Side-chain replacements in a minibinder for a MerR family regulator

A tyrosine on one of the target's helices marks this site, with mostly basic residues on one side and a small nonpolar patch on the other. The target is a transcriptional regulator of the MerR family, and the binder is a helical protein of 83 residues.

Target sequence: MAMTTPTITRYTIGEASRRSGFSMDTLRYYEKIGLLVDVDRSSTGHRCFTDEDLGWLGTLKCLRDTGMPVADMLAFAELTRAGDHTIPQRVALLESHHARVSEHIADLRTKHDGIAAKIAWYRGVLDG

Starting binder sequence: GLREALEAIADRLLQERYEEVARNPGNGSTIKDYVPDVGLVIYDELRSVYEARGLSDEDEFDDLFDAVMPPRVARFKRRLAAL

The two are predicted to dock like this:
């Protein structure tokens, strides 16, 4: 029985951009500053992204969209590359960010309730 | 030209960021933290202008960015340190 060799799917920067939600410029800058490392190049010199790269970009997208500064994302990336002994520091960094996101969610919920009250007020004017 | 236009945009965006920090100093951010974040904003804006001119060479743009930004980043860091 022949063992199958996994095919590594390769994505262009345009495909990586569409799948990750980052602009192509953001992907280039992330590589430039070290948020993305070891991005492969094709024989013609174009960037090639793997499924592993897209998985990592998914993590970065979650952090960025929830307000993590690029500098903190870079610190997290450096910890990840340093090896498993940094896992406690990675957890602490993510817990700190998660707490800030939780506070933002609570504030947004309050404001959302306020909008609902404003809608009800205007609905009452129309009915009067 | 193009380089001068890119330099002017970088100067404007760095000045805007400096003024924002000067209004709200001391909220836990370091000079290092400000540089990576503003760098992304500037990179994206300069790339947009580059592409609006019909240009698309990734390496040429990165070389332009690397020529424009280092002296400006150094000045920006010095101004932040003086706050």
């Amino acid at each position: 029985m022949a063992m199958t060799t996994p095919t590594i799917t390769r994505y262009t920067i345009g495909e990586a951009s569409r799948r990750s939600g980052f602009s192509m410029d953001t992907l280039r800058y992330y590589e430039k500053i070290g948020l993305l490392v070891d991005v492969d190049r094709s024989s013609t010199g174009h960037r090639c992204f793997t499924d592993e790269d897209l998985g990592w970009l998914g993590t970065l997208k979650c952090l960025r969209d929830t307000g993590m500064p690029v500098a903190d994302m870079l610190a997290f990336a450096e910890l990840t590359r340093a090896g498993d002994h940094t896992i406690p520091q990675r957890v602490a960094l993510l817990e700190s960010h998660h707490a800030r996101v939780s506070e933002h969610i609570a504030d947004l919920r309050t404001k959302h309730d306020g909008i609902a009250a404003k809608i009800a007020w205007y609905r009452g004017v129309l009915d009067g | 030209g193009l380089r001068e236009a890119l330099e002017a945009i970088a100067d404007r965006l760095l000045q805007e960021r400096y003024e924002e920090v000067a209004r709200n100093p001391g909220n836990g951010s370091t000079i290092k933290d400000y540089v990576p974040d503003v760098g992304l904003v500037i990179y994206d804006e300069l790339r947009s202008v580059y592409e609006a001119r019909g240009l698309s060479d990734e390496d040429e743009f990165d070389d332009l960015f690397d020529a424009v930004m280092p002296p400006r980043v150094a000045r920006f860091k010095r101004r932040l340190a003086a706050l």

Every structure and verdict here comes from computation, with no affinity measured. Each variant is made from, and ranked against, the best design so far, called the incumbent.

1. Q: In binder helix 3, Glu58 forms salt bridges with target Arg28 and Arg47, while Asp62 only grazes target Lys32 and Arg47. Is E58D+D62L an improvement over the starting design?
A: No, it is a predicted step backward. No reliable complex emerges. Losing an acid beside a basic surface may be the cost, but the two replacements cannot be separated.

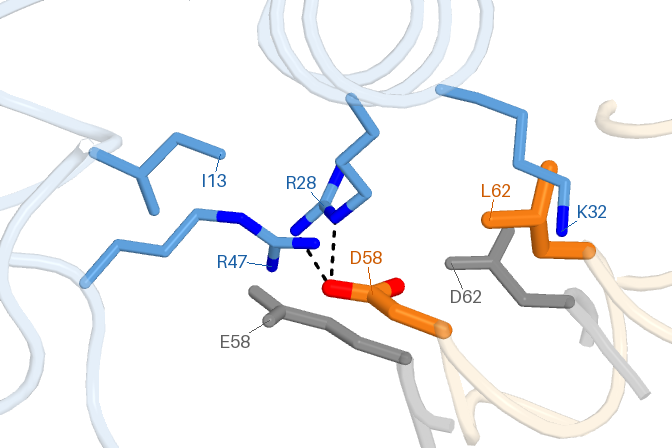
E58D+D62L near target Arg28, Lys32 and Arg47, with old side chains gray, new ones orange and target residues blue. Here and below, any dashes link polar atoms that lie close in one sampled model; the text counts only contacts that most of the models share.

2. Q: Binder Arg47, in helix 2, pairs its charge with target Asp25. Would R47P tighten or loosen the grip on the target?
A: Loosen it, by prediction. The binder's placement becomes uncertain. Proline removes the salt bridge and, lacking a backbone amide hydrogen, probably disturbs the helix.

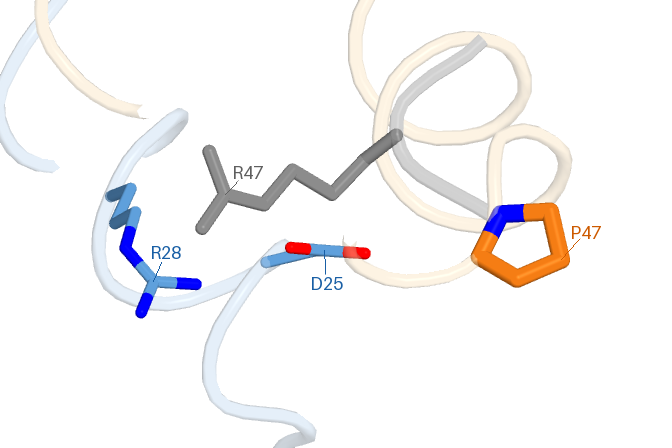
R47P overlaid on the earlier pose, beside target Asp25 and Arg28.

3. Q: Binder Asp66, in helix 3, makes a salt bridge with target Lys32. Is D66E likely to strengthen binding?
A: No, it is expected to weaken it. There are no dependable contacts to explain why. Since the charge is conserved, the extra length may be the trouble.

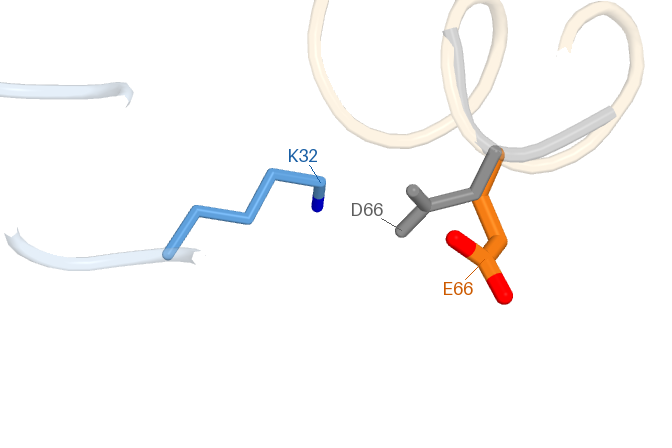
D66E overlaid on the earlier pose, beside target Lys32.

4. Q: In binder helix 2, Asp33 and Pro36 both rest on target Ala71. The aspartate lies near target Asp72, and the proline's backbone hydrogen-bonds to target Tyr29. Does binding get worse or better with D33N+P36L?
A: Better, by prediction, and this variant becomes the incumbent. Asn33 meets target Pro69 and hydrogen-bonds to the Ala71 backbone. Leu36 keeps the Tyr29 bond and covers target Ile33, Val70 and Ala71. Elsewhere, binder Asp59 and Asp62 gain salt bridges to target Arg41, while binder Asp37 lets go of Pro69 and Val70. Less repulsion and fuller nonpolar packing may both contribute.

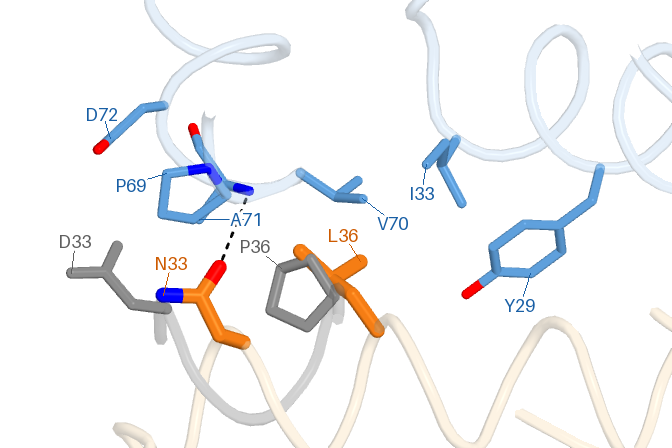
D33N+P36L among target Tyr29, Ile33, Pro69, Val70, Ala71 and Asp72.

5. Q: Binder Asn33 touches target Pro69 and Ala71, and binder Asp66 pairs with target Lys32. What consequence does N33D+D66A have for binding?
A: Predicted binding becomes weaker. Asp33 still meets Pro69 and hydrogen-bonds to the target backbone at Val70 and Ala71. Ala66 hardly reaches Lys32, and binder Tyr43 also loses touch with that lysine. The missing salt bridge is a plausible cause, though restoring an acid near target Asp72 may matter too.

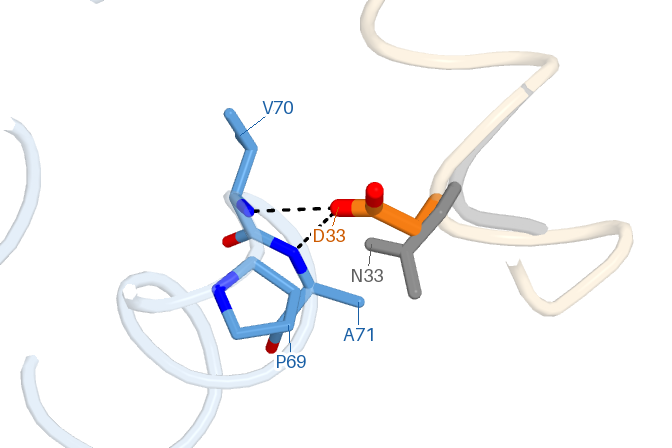
N33D beside target Pro69, Val70 and Ala71.

6. Q: Binder Asn33 sits against target Pro69 and bonds to the Ala71 backbone. Is N33R tolerated without loss of affinity?
A: No, much of the predicted affinity is lost. The model finds no convincing arrangement. Arginine may be too long for a spot where short side chains reach the target backbone.

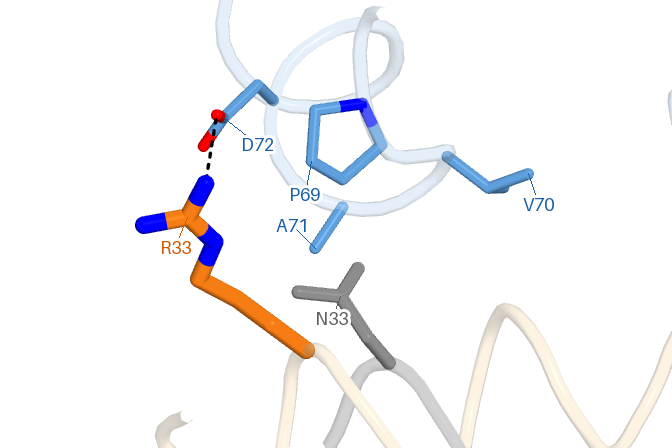
N33R beside target Pro69, Val70, Ala71 and Asp72.

7. Q: Binder Leu36 covers target Ile33, Val70 and Ala71, while Phe65 in binder helix 3 leans on target Lys32. Is L36F+F65A an improvement over the incumbent?
A: No, it is a large computed step backward. The contacts cannot be trusted. A rigid ring may crowd the nonpolar patch, alanine may leave the lysine uncovered, or both.

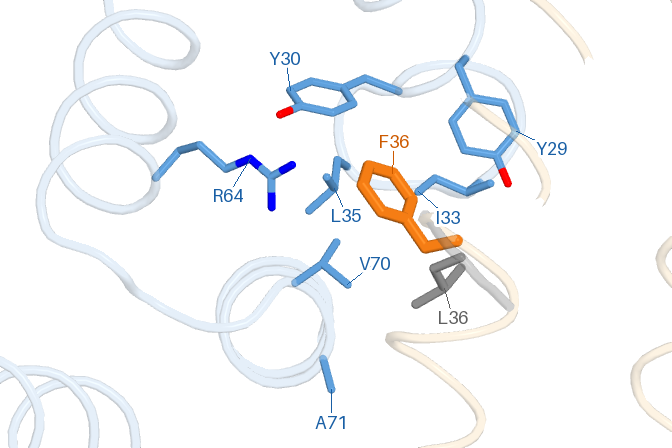
L36F among target Tyr29, Ile33, Arg64, Val70 and Ala71.

8. Q: In binder helix 2, Gly39 just brushes target Tyr29, and Tyr43 spreads over target Asp25, Arg28, Tyr29 and Lys32. Would G39W+Y43D tighten or loosen the grip?
A: Loosen it greatly, the prediction says. No clear binding mode remains. Tryptophan probably lacks room, while aspartate gives up a broad aromatic surface and puts negative charge near Asp25. Either could suffice.

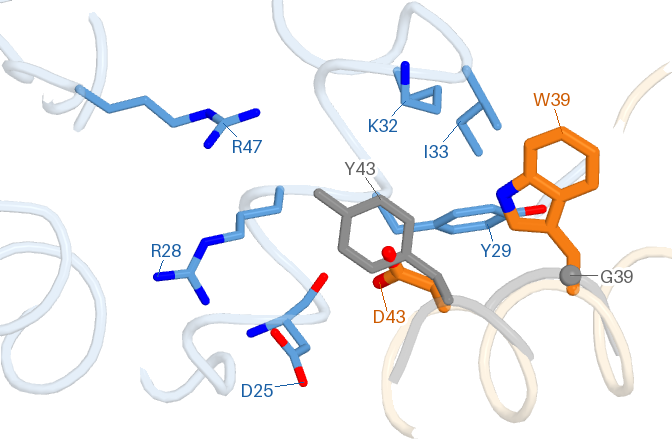
G39W+Y43D overlaid on the earlier pose, near target Asp25, Arg28, Tyr29 and Lys32.

9. Q: Binder Asp62 now touches target Lys32 and forms salt bridges with target Arg41 and Arg47. Is D62Y likely to strengthen binding?
A: No, it is expected to weaken it sharply. The modelled complex is unreliable, but a bulky neutral ring seems a poor substitute for an acid between arginines.

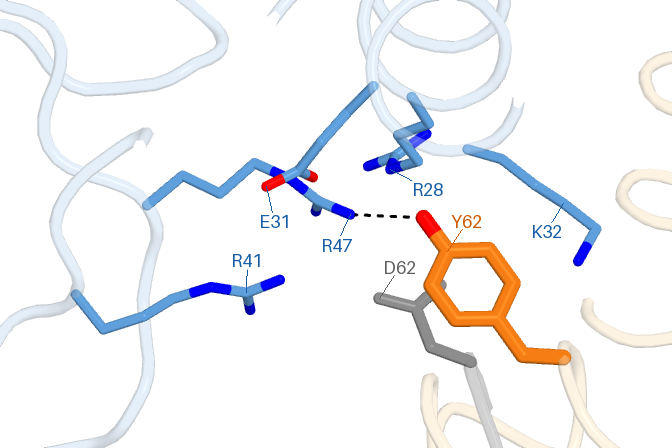
D62Y near target Lys32, Arg41 and Arg47.

10. Q: In binder helix 2, Leu36 occupies the nonpolar patch and Leu40 lies against target Tyr29. Does binding get worse or better with L36M+L40I?
A: Far worse, as computed. The binder cannot be placed with confidence. Both replacements remain hydrophobic, so shape presumably matters: methionine is longer and more flexible, and isoleucine branches next to the backbone.

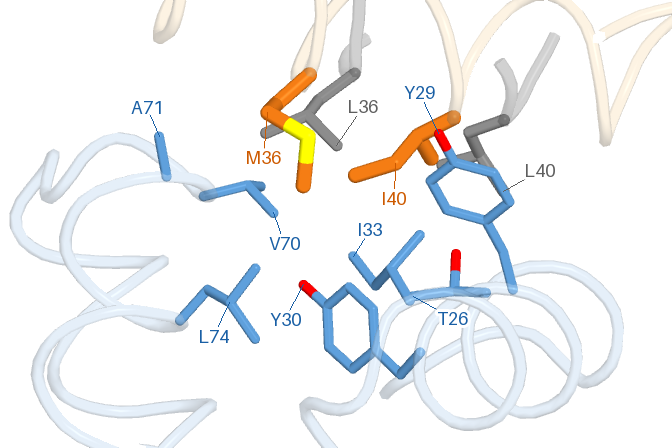
L36M+L40I among target Thr26, Tyr29, Ile33, Val70 and Ala71.

11. Q: Val35 in binder helix 2 skims target Tyr29, and binder Phe65 rests on target Lys32. What consequence does V35P+F65I have for binding?
A: Modelled binding becomes much weaker. With no credible structure to inspect, the suspects are a helix distorted by proline and the loss of a flat ring against the lysine.

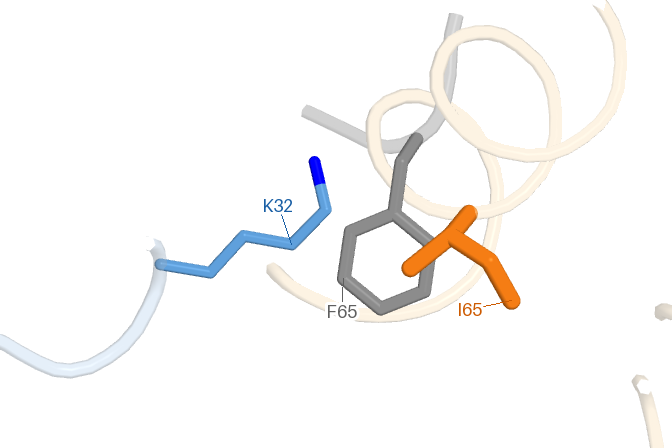
F65I beside target Lys32.

12. Q: Binder Leu40 contacts target Tyr29, and binder Glu58 pairs with target Arg28 and Arg47. Is L40F+E58I tolerated without loss of affinity?
A: No, predicted affinity falls steeply. The new interface is undetermined. Isoleucine cannot form salt bridges and phenylalanine may crowd Tyr29, so either could be responsible.

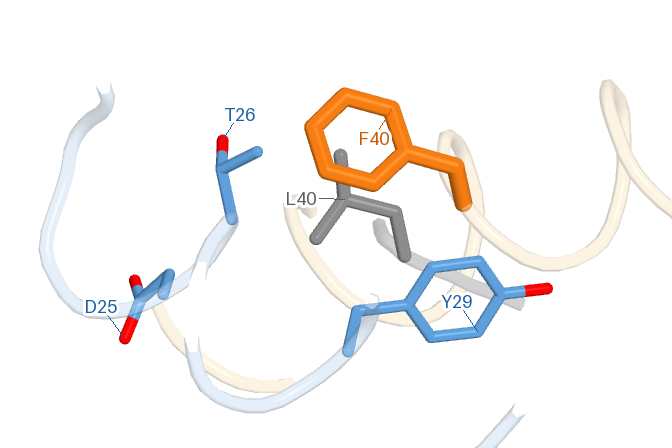
L40F near target Asp25, Thr26 and Tyr29.

13. Q: Asp44 in binder helix 2 sits against the similarly charged target Asp25, while binder Glu58 bridges target Arg28 and Arg47. Is D44K+E58D an improvement over the incumbent?
A: Yes, a large predicted improvement, and both replacements carry forward. Lys44 hydrogen-bonds to target Thr26, which binder Leu40 now also touches. Asp58 keeps the salt bridges and nestles against Arg28. Relief of repulsion at Asp25 is a likely contributor, though neither replacement is tested alone. The result also suggests that D62L was the liability in variant 1, albeit in a different background.

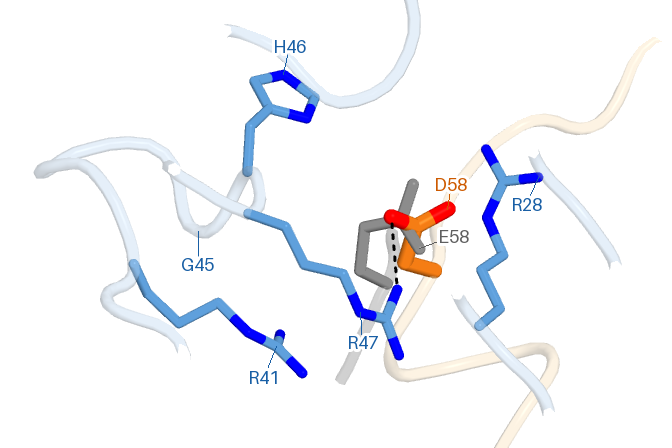
E58D near target Arg28, Arg41 and Arg47.

14. Q: Binder Arg47 lies on target Asp25 and Arg28, despite sharing the latter's charge, and binder Phe65 covers target Lys32. Would R47W+F65E tighten or loosen the grip?
A: Loosen it severely, by prediction. No trustworthy complex results. Glutamate could in principle pair with the lysine, but that may not repay the lost aromatic packing. Tryptophan's share cannot be judged from this variant.

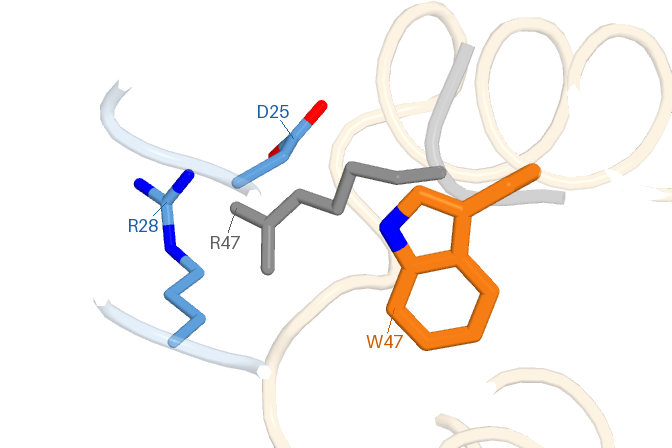
R47W overlaid on the earlier pose, beside target Asp25 and Arg28.

15. Q: Asp37 in binder helix 2 forms a salt bridge with target Arg64. Is D37E likely to strengthen binding?
A: Yes, it is predicted to, and this variant becomes the incumbent. Glu37 retains the bridge and adds contact with target Val70. The extra methylene probably lets it serve both neighbours.

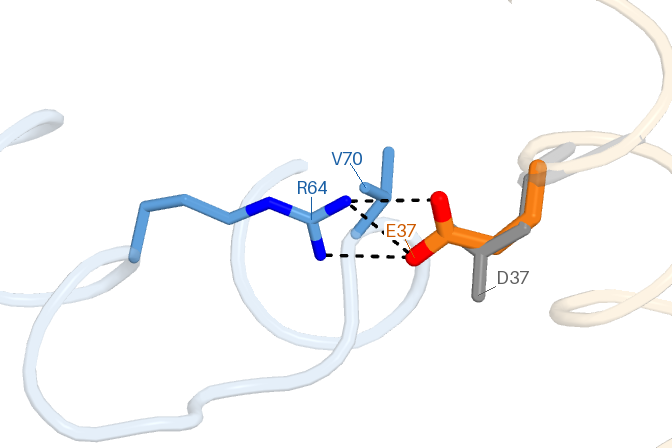
D37E beside target Arg64 and Val70.

16. Q: Leu13 in binder helix 1 has no consistent contact with the target, while binder Arg47 rests on target Asp25 and Arg28. Does binding get worse or better with L13R+R47W?
A: Most likely neither: the prediction is about level, and the incumbent stays. Arg13 makes no lasting contact, and Trp47 covers the same target residues as the arginine did. Binder Glu37 and Leu40 gain hydrogen bonds, while binder Asn33 slips off target Pro69. Tryptophan thus seems acceptable here, which points toward F65E as the problem in variant 14.

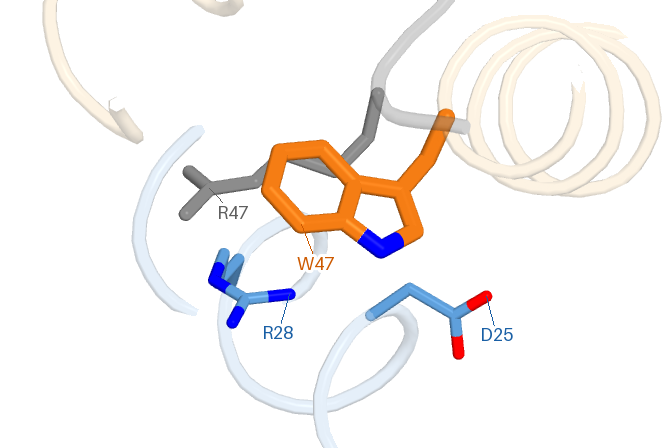
R47W beside target Asp25 and Arg28.

The best design overall is variant 15, which carries D33N+P36L+D37E+D44K+E58D. It ranks far above the start, and its interface is predicted with confidence.

Final binder sequence: GLREALEAIADRLLQERYEEVARNPGNGSTIKNYVLEVGLVIYKELRSVYEARGLSDDDEFDDLFDAVMPPRVARFKRRLAAL

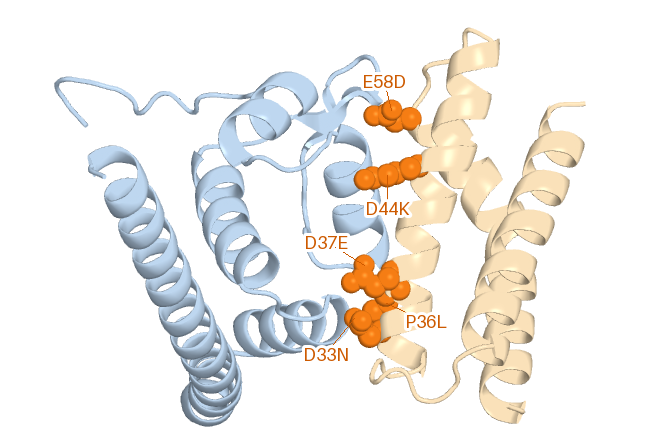
The final complex, with the target pale blue, the binder pale orange and side chains that differ from the start as orange spheres.

What does this target want from a binder? Along binder helix 2, the predictions favor Leu36 on the target's Ile33, Val70 and Ala71 patch, with Leu40 and Tyr43 around target Tyr29. They favor a short polar residue at binder position 33 to bond to the target backbone, and glutamate at 37 to span target Arg64 and Val70. Lysine appears preferable to an acid at binder position 44, perhaps for its charge, since its bond to target Thr26 is absent from the final model. Binder position 47 seems to accept arginine or tryptophan.

Along binder helix 3, the predictions favor aspartates at 58, 59 and 62 facing target Arg28, Arg41 and Arg47, with binder Phe65 and Asp66 against target Lys32.

The clearest things to avoid in the binder, each tested alone, are arginine at 33, proline at 47, tyrosine at 62 and glutamate at 66. Paired replacements also suggest keeping both interface leucines, the rings at 43 and 65, an acid at 58 and a small residue at 39. Matching charge is only part of the task: the same lengthening from aspartate to glutamate is predicted to help at 37 and to hurt at 66.